User: The target is the divalent-cation tolerance protein CutA from Alphaproteobacteria: MMAEIVEISATYDNRDDALSAARLLVDLQLAACVHVEGPITSIYRWEGKIAEEAEWHLTAKTRTDLRQAAIEHMEKTHPYELPAILSRDIQTSPAFAAWVANETKT

The starting binder is an antibody Fv: VH: DVQLQESGPSLVKPSQTLSLTCSVTGDLIIIYPYSWIRKFPGNRLEYMGYVKYDGNTFYNPSLKSRISITRDTSKNQYYLDLNSVTTEDTATYYCANGNLKYWGQGTLVTVSA VL: DIVLTQSPATLSVTPGNSVSLSCRASQSVEYFLHWYQQKSHESPRLLIKFAKFLKSGIPSRFSGSGSGTDFTLSINSVETEDFGMYFCQQSDEELLTFGGGTKLEIK

Folding the sequences together gives this model.
């Protein structure tokens, strides 16, 4: 009835970096589809102070067995010192999961 | 986005320490490591190293006995110290963020007696 | 150290013509190769990241191609504002290295 894929997210402080990251993920077939949205407002504590900044949110869809490779790639290419790269398992239709598998490297 | 500006002396005598400051303004400053790059006469670019917000550094092995890169997070300033300079250290010095997208304007440092 | 060799050292071109600049790496850098322009008395300007992705605001007459060890920057219909130095830079290793540059000058 349902199939499982992985969604991997990250944030970037400008749209250009988010788009280049998205394009590279698709070009390398580490993800089948990547969405970039923004600006978003990020609120966080850093060294005891509250910061509020604009960021761009990237979400990539890929196979479960590509999770680690995609995250490692994103960590290597991310411009931040400590990027918030997160993943979650998501359920989808078998047809969409098959498409994700067909559009990602073996 | 960040803006970077180098400052420091333009003339340093041989055997002294070259000390430069990179002042950073803008948004999300603390999330980047910051790098120093120099351009020699003749257009050769050399990556010198970086410092992360947590203080961890990387130094070009060719410089590691002479280089120190530090930071003052309260001032958003990043510092280059290069010890025991010679005339071969004459170059334009740039600071940049970690993926070398944002660069300062550069400052020429001449090492001369 | 990963050595990047750029050729030619100097390239003379009449505005309106197209050119290609070469960068060759001493070992594979995969797609971790970037292109910069530097005009006289300016800091380097990022043109292309990850071999082929044009930075926002860079004219579409610039393009990049290649992977592994052989990379090309192409400029379609060169304009007078394009002359200056062009550098490739790799980020495959923590020690970043630059090519020796290609000087693009008006014939």
């Amino acid at each position: 009835m349902m199939a499982e894929i992985v969604e991997i997210s990250a944030t970037y402080d400008n749209r250009d970096d988010a788009l280049s990251a998205a394009r590279l993920l698709v070009d390398l077939q580490l993800a089948a589809c990547v969405h970039v949205e923004g600006p978003i407002t990020s609120i966080y504590r850093w060294e005891g102070k509250i910061a509020e900044e604009a960021e761009w949110h990237l979400t990539a869809k890929t196979r479960t067995d590509l999770r680690q490779a995609a995250i490692e790639h994103m960590e290597k290419t991310h411009p931040y010192e400590l990027p918030a790269i997160l993943s979650r398992d998501i359920q989808t239709s078998p047809a969409f999961a098959a498409w994700v598998a067909n559009e990602t490297k073996t | 986005d960040v803006q970077l500006q180098e400052s420091g002396p333009s003339l340093v005598k041989p055997s002294q320490t070259l000390s430069l400051t990179c002042s950073v303004t803008g948004d999300l400053i603390i999330i980047y490591p910051y790098s120093w790059i120099r351009k020699f006469p003749g257009n050769r670019l050399e990556y010198m190293g970086y410092v992360k917000y947590d203080g961890n550094t990387f130094y070009n092995p060719s410089l590691k006995s002479r280089i120190s890169i530090t930071r003052d997070t309260s001032k958003n300033q990043y510092y280059l110290d290069l010890n025991s300079v010679t005339t071969e250290d004459t170059a334009t010095y740039y600071c940049a963020n970690g993926n070398l997208k944002y660069w300062g304007q550069g400052t020429l440092v001449t090492v001369s007696a | 150290d990963i050595v990047l060799t750029q050729s030619p050292a100097t390239l003379s071109v009449t505005p309106g013509n197209s050119v290609s600049l070469s960068c060759r790496a001493s070992q594979s850098v995969e797609y971790f190769l970037h292109w910069y322009q530097q005009k006289s008395h300016e800091s380097p300007r990022l043109l292309i990241k990850f071999a082929k992705f044009l930075k926002s605001g860079i004219p579409s007459r610039f393009s990049g191609s290649g992977s592994g060890t052989d990379f090309t920057l192409s400029i379609n219909s060169v304009e007078t504002e394009d002359f200056g130095m062009y550098f490739c830079q790799q980020s495959d290793e923590e020690l970043l290295t630059f090519g020796g540059g290609t000087k693009l000058e008006i014939k």

What does the site look like?

Expert: One part is helical, including Asp16, Asp17, Ser20, Leu24, Asp27, Lys76 and Thr77. Beside it, strands and loops present Tyr44, Trp46 and Tyr80 among acidic residues such as Glu53 and Glu81. All structures and binding outcomes here are computed, not measured.

Binder residues carry HC or LC, for heavy or light chain, and are numbered sequentially along each chain. Unlabelled residues are the target's. Each mutant is built on and compared with the incumbent, the best design so far.

User: In CDR-H3, HC Lys101 hydrogen-bonds to Asn14 and forms salt bridges with Asp16 and Asp17, while HC Tyr102 grazes Asn14. Tighter or looser binding after HC K101D and HC Y102N?

Expert: Much looser, by prediction. HC Asp101 sits near the like-charged Asp17, HC Asn102 has no stable contact, and the pose shifts. Charge repulsion is the likely cause, though the mutations aren't tested apart.

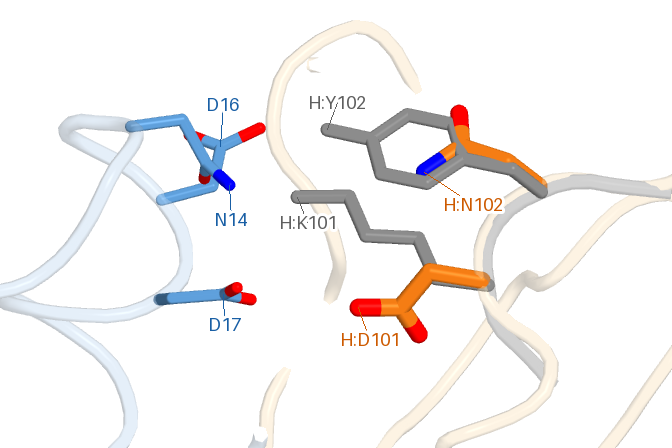
HC K101D and HC Y102N near Asn14, Asp16 and Asp17, with old side chains gray, new ones orange and target residues blue. Dashes in these pictures mark polar contacts in a single prediction; the discussion ignores those that don't recur across predictions.

User: HC Ile30 rests on Trp46, and LC Phe53 on Arg23 and Leu24. If we introduced HC I30W and LC F53R, should we expect improvement?

Expert: No, expect a decline. HC Trp30 reaches Tyr44, Trp46 and Glu53, and LC Arg53 pairs with Asp27. Losing the nonpolar contact with Leu24 may outweigh these gains, but either mutation could be responsible.

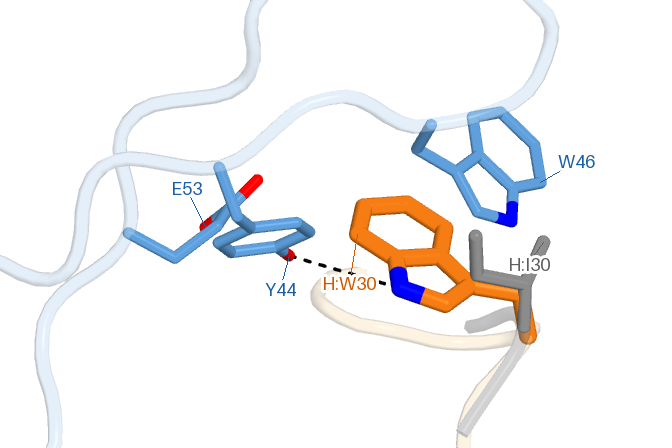
HC I30W with Tyr44, Trp46 and Glu53.

User: HC Ile31 in CDR-H1 touches Tyr80 and makes a backbone hydrogen bond with Glu81. Would HC I31K make the binder better?

Expert: Probably, yes, and it becomes the incumbent. HC Lys31 keeps those contacts and also lies against Tyr44, as HC Ile30 now does. Its long chain plausibly suits the aromatic rings, and its charge the acidic surroundings.

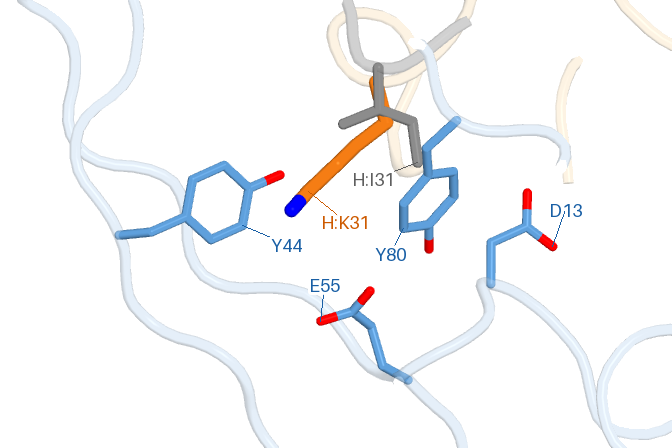
HC I31K with Asp13, Tyr44, Glu55 and Tyr80.

User: LC Phe50 covers Leu24 and Thr77, and LC Asp92 forms a salt bridge with Lys76. How would LC F50Q and LC D92Q change the interaction?

Expert: They would weaken it, in the model. LC Gln50 keeps Leu24 but loses Thr77, and LC Gln92 hydrogen-bonds to Lys76 without the charge pairing. Either loss could explain the drop.

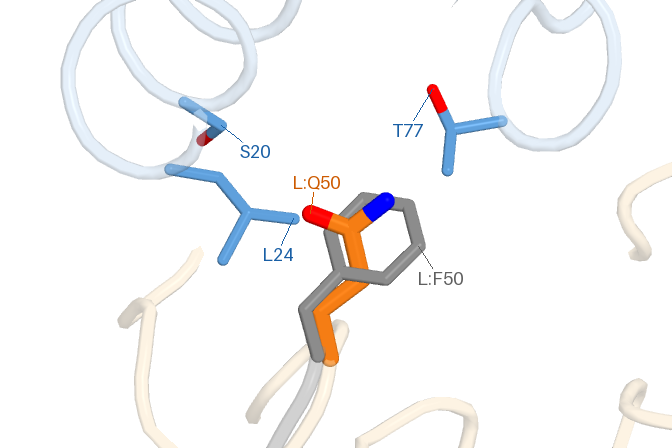
LC F50Q with Ser20, Leu24 and Thr77.

User: LC Ser56 touches Asp16 and hydrogen-bonds to it through the backbone. Tighter or looser after LC S56N?

Expert: Neither, really, as predicted, so the incumbent stays. LC Asn56 makes the same contacts, and a backbone bond presumably depends little on the side chain.

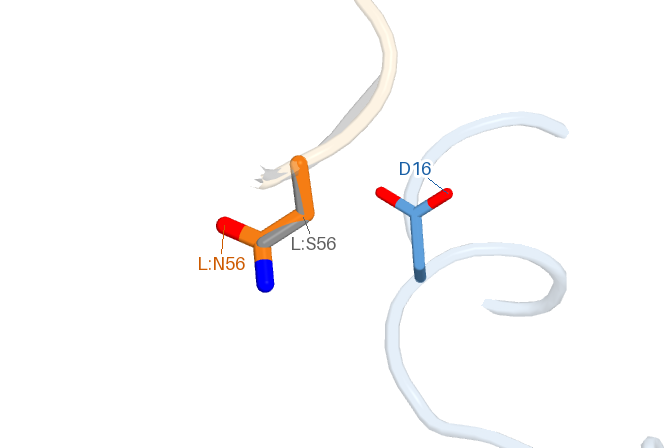
LC S56N with Asp16.

User: LC Phe32 in CDR-L1 lies against Lys76 and Thr77. If we introduced LC F32N, should we expect a gain?

Expert: No, expect no meaningful change. LC Asn32 only brushes those residues, which suggests the ring contributes little.

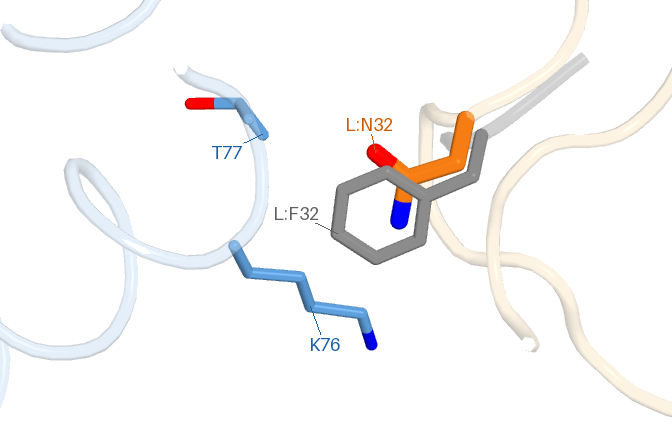
LC F32N with Lys76 and Thr77.

User: Back to LC Phe53, on Arg23 and Leu24. Would LC F53L make the binder better?

Expert: Probably not; it looks unchanged. LC Leu53 settles on Ser20 instead, and LC Lys49 gains a hydrogen bond there. So the ring's contact with Leu24 seems replaceable, and its loss alone is unlikely to explain the earlier arginine mutant.

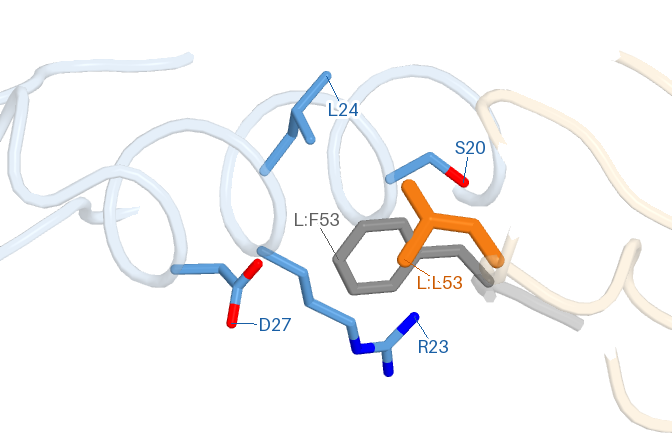
LC F53L with Ser20, Arg23, Leu24 and Asp27.

User: HC Tyr53 in CDR-H2 leans on Trp46 and has a backbone hydrogen bond to Glu81. How would HC Y53S change the interaction?

Expert: It is predicted to strengthen it, giving a new incumbent. HC Ser53 leaves Trp46 but adds a side-chain hydrogen bond to Glu81, and HC Lys31 gains salt bridges with Glu53 and Glu55. Removing the ring may let the neighboring loops seat better against these acids.

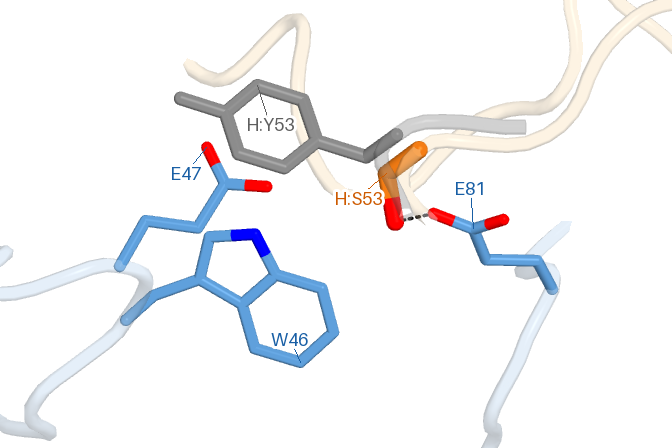
HC Y53S with Trp46, Glu47 and Glu81.

User: LC Tyr31 contacts Leu24, Leu28 and His73, while LC Lys55 hardly reaches Asp16. Tighter or looser after LC Y31Q and LC K55Y?

Expert: Tighter, by prediction, and both are carried forward. LC Gln31 keeps Leu24 and hydrogen-bonds to Asp27. LC Tyr55 lies on Asp16 and Ser20 and hydrogen-bonds to Asp17 and Ser20. HC Asn99 also bonds to Asp17, which loses its salt bridges to HC Lys101 and LC Lys49. The new hydrogen bonds and packing seem to more than compensate, though the credit can't be divided.

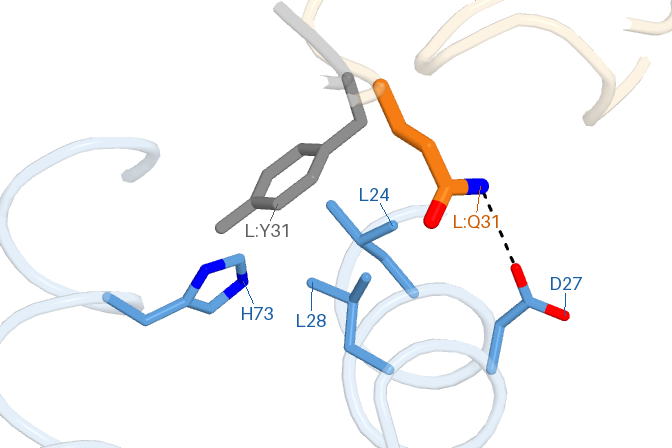
LC Y31Q with Leu24, Asp27, Leu28 and His73.

User: HC Tyr32 hydrogen-bonds to Asp13 and sits against Pro79 and Tyr80. If we introduced HC Y32L, should we expect improvement?

Expert: No, expect about the same, so the tyrosine stays. HC Leu32 gives up Asp13 but holds Pro79 and Tyr80, so nonpolar packing may be enough here.

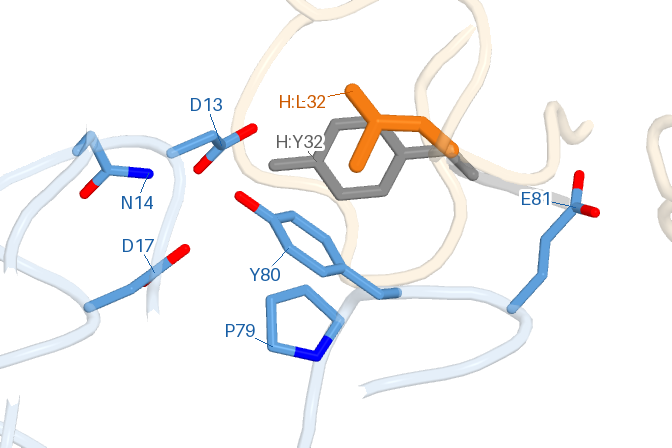
HC Y32L with Asp13, Pro79 and Tyr80.

User: LC Lys52 pairs with Asp27, and LC Tyr55 bonds to Asp17 and Ser20. Would LC K52R and LC Y55F make the binder better?

Expert: Probably not; it looks worse. LC Arg52 preserves the salt bridge, whereas LC Phe55 retains only its contact with Asp16. The missing hydroxyl is the likelier cause, although it isn't isolated.

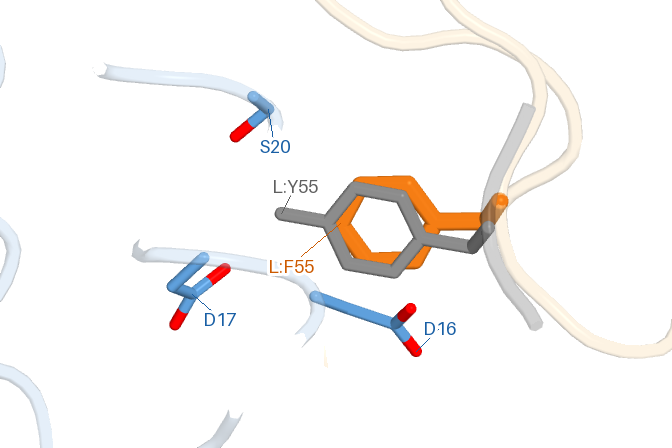
LC Y55F with Asp16, Asp17 and Ser20.

User: HC Leu28 touches Asp13, Tyr44, Glu53 and Glu55, and LC Phe32 now touches His73, Lys76 and Thr77. How would HC L28T and LC F32L change the interaction?

Expert: They would strengthen it, according to the model, and this mutant becomes the incumbent. HC Thr28 touches only Glu53 and LC Leu32 only Thr77, while LC Lys49 picks up Ser20. The contacts don't explain the gain, and neither mutation can be credited alone.

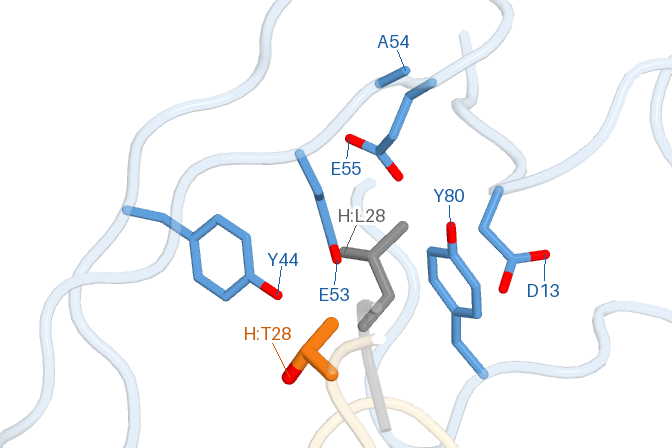
HC L28T with Asp13, Tyr44, Glu53 and Glu55.

User: HC Ser53 now hydrogen-bonds to Glu47 and Glu81. Tighter or looser after HC S53N?

Expert: Neither, in the prediction, so serine stays. HC Asn53 keeps the Glu81 bonds and trades Glu47 for contact with Trp46. Either small polar residue seems able to serve Glu81.

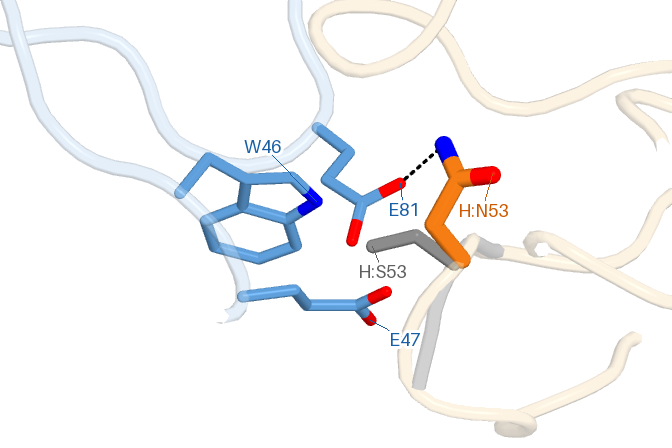
HC S53N with Trp46, Glu47 and Glu81.

User: LC Phe50 spans Ser20, Leu24 and Thr77, and LC Tyr55 still bonds to Asp17 and Ser20. If we introduced LC F50W and LC Y55R, should we expect a gain?

Expert: No, expect no meaningful change. LC Trp50 covers the same patch, and LC Arg55 forms salt bridges with Asp16 and Asp17. Each plausibly does its predecessor's job, though opposite effects could be cancelling.

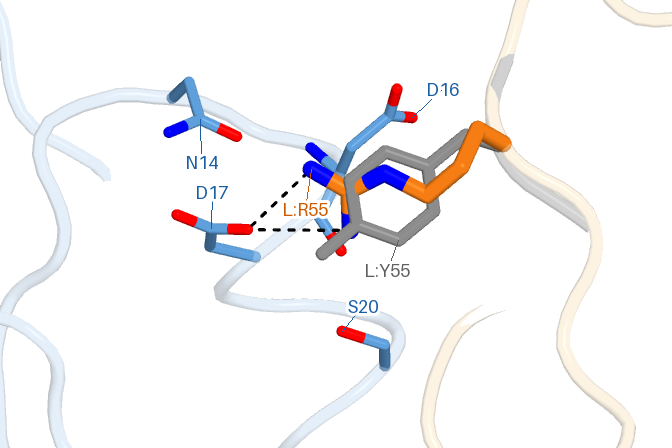
LC Y55R with Asn14, Asp16, Asp17 and Ser20.

User: HC Pro33 rests on Glu81, and LC Leu32 on Thr77. Would HC P33Y and LC L32N make the binder better?

Expert: Probably not; it looks worse. HC Tyr33 touches Tyr80 and Glu81, LC Asn32 makes only glancing contact, and HC Asp54 ends up near the like-charged Glu81. Proline may help shape the loop. Asparagine was tolerated at LC position 32 earlier, but in a different background, so the cause remains uncertain.

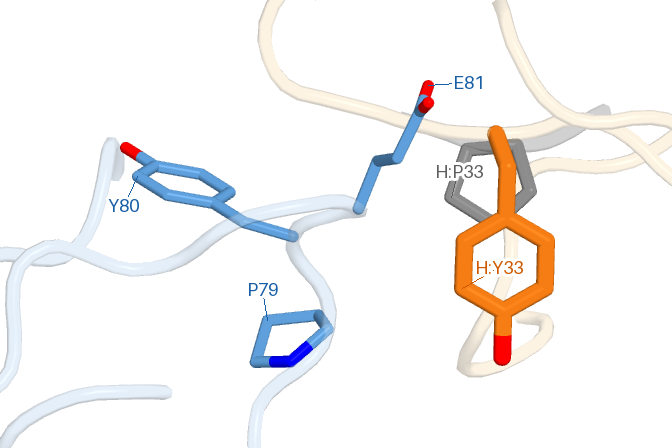
HC P33Y with Pro79, Tyr80 and Glu81.

User: Take LC Phe50, on Ser20, Leu24 and Thr77, and LC Tyr55, by Asp16, Asp17 and Ser20. How would LC F50L and LC Y55I change the interaction?

Expert: They are predicted to weaken it greatly. LC Leu50 reaches only Leu24, and LC Ile55 has no lasting contact. HC Asn99 and HC Lys101 also lose their hydrogen bonds to Asp17 and Asn14. Less coverage of the helices and fewer polar partners probably both matter.

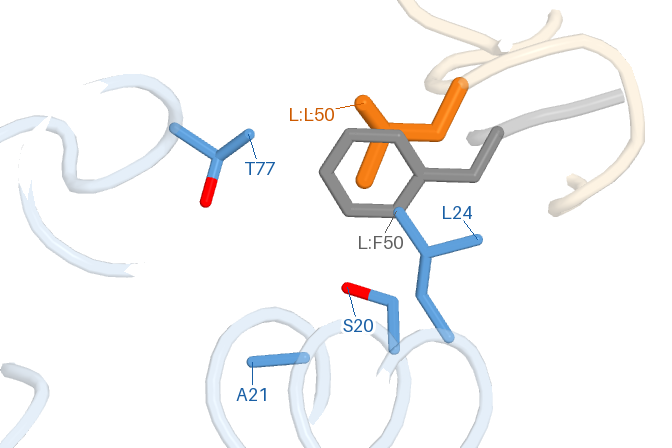
LC F50L with Ser20, Ala21, Leu24 and Thr77.

User: HC Ile30 lies on Trp46 and now has a backbone hydrogen bond to it. Tighter or looser after HC I30S?

Expert: Neither, really, as modelled. HC Ser30 loses that bond but still touches Trp46, so this position appears not to need a large nonpolar side chain.

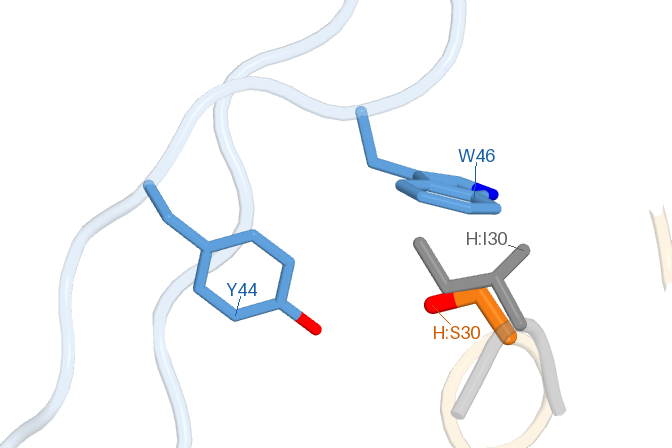
HC I30S with Tyr44 and Trp46.

User: LC Tyr55 touches Asp16 and bonds to Asp17 and Ser20. If we introduced LC Y55R alone, should we expect improvement?

Expert: No, expect no meaningful change, and the incumbent stays. LC Arg55 pairs with both aspartates and hydrogen-bonds to Ser20, apparently an even exchange for tyrosine. That suggests LC F50W was roughly neutral too. The original lysine hardly reached this patch, so positive charge alone seems insufficient.

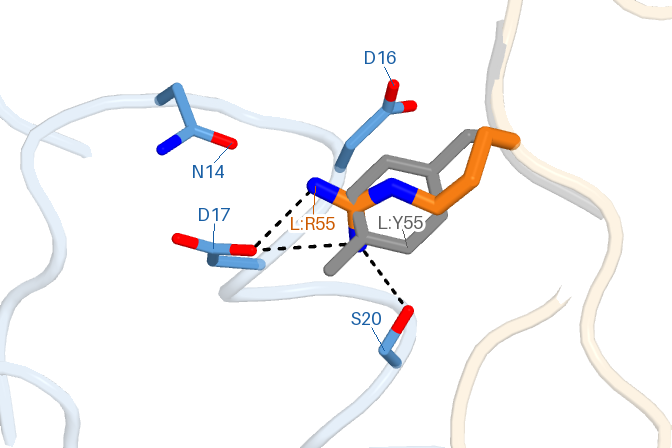
LC Y55R with Asn14, Asp16, Asp17 and Ser20.

User: Which design is best overall?

Expert: The one carrying HC L28T, HC I31K, HC Y53S, LC Y31Q, LC F32L and LC K55Y. It is predicted to bind far better than the start, with a confidently modelled interface: VH: DVQLQESGPSLVKPSQTLSLTCSVTGDTIIKYPYSWIRKFPGNRLEYMGYVKSDGNTFYNPSLKSRISITRDTSKNQYYLDLNSVTTEDTATYYCANGNLKYWGQGTLVTVSA VL: DIVLTQSPATLSVTPGNSVSLSCRASQSVEQLLHWYQQKSHESPRLLIKFAKFLYSGIPSRFSGSGSGTDFTLSINSVETEDFGMYFCQQSDEELLTFGGGTKLEIK

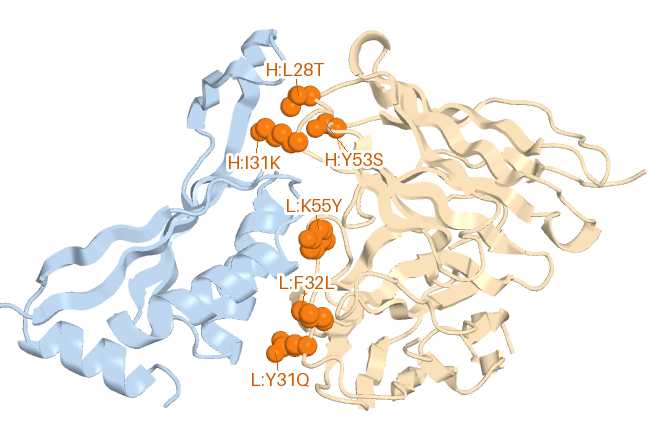
The final complex, with the target pale blue, the binder pale orange and side chains that differ from the start as orange spheres.

User: What does this target want from a binder?

Expert: The predictions favor well-placed hydrogen-bond donors and positive charges at its acidic patches. The clearest cases are lysine at HC 31, lying along Tyr44 and Tyr80 to reach Glu53 and Glu55, and serine or asparagine at HC 53, bonding to Glu81.

On the helical side, they favor tyrosine or arginine at LC 55 for Asp16, Asp17 and Ser20, and an aromatic ring at LC 50 across Leu24 and Thr77. The best design also has HC Lys101 at Asn14, LC Gln31 and LC Lys52 at Asp27, and LC Asp92 at Lys76, though none is tested alone. HC 30, HC 32, LC 32, LC 53 and LC 56 each tolerate a substitution.

The predictions argue against negative charge near Asp17, a purely nonpolar residue at LC 55, losing the ring at LC 50, and possibly extra bulk at HC 30 or HC 33. Those warnings all come from paired mutations, so they are less certain.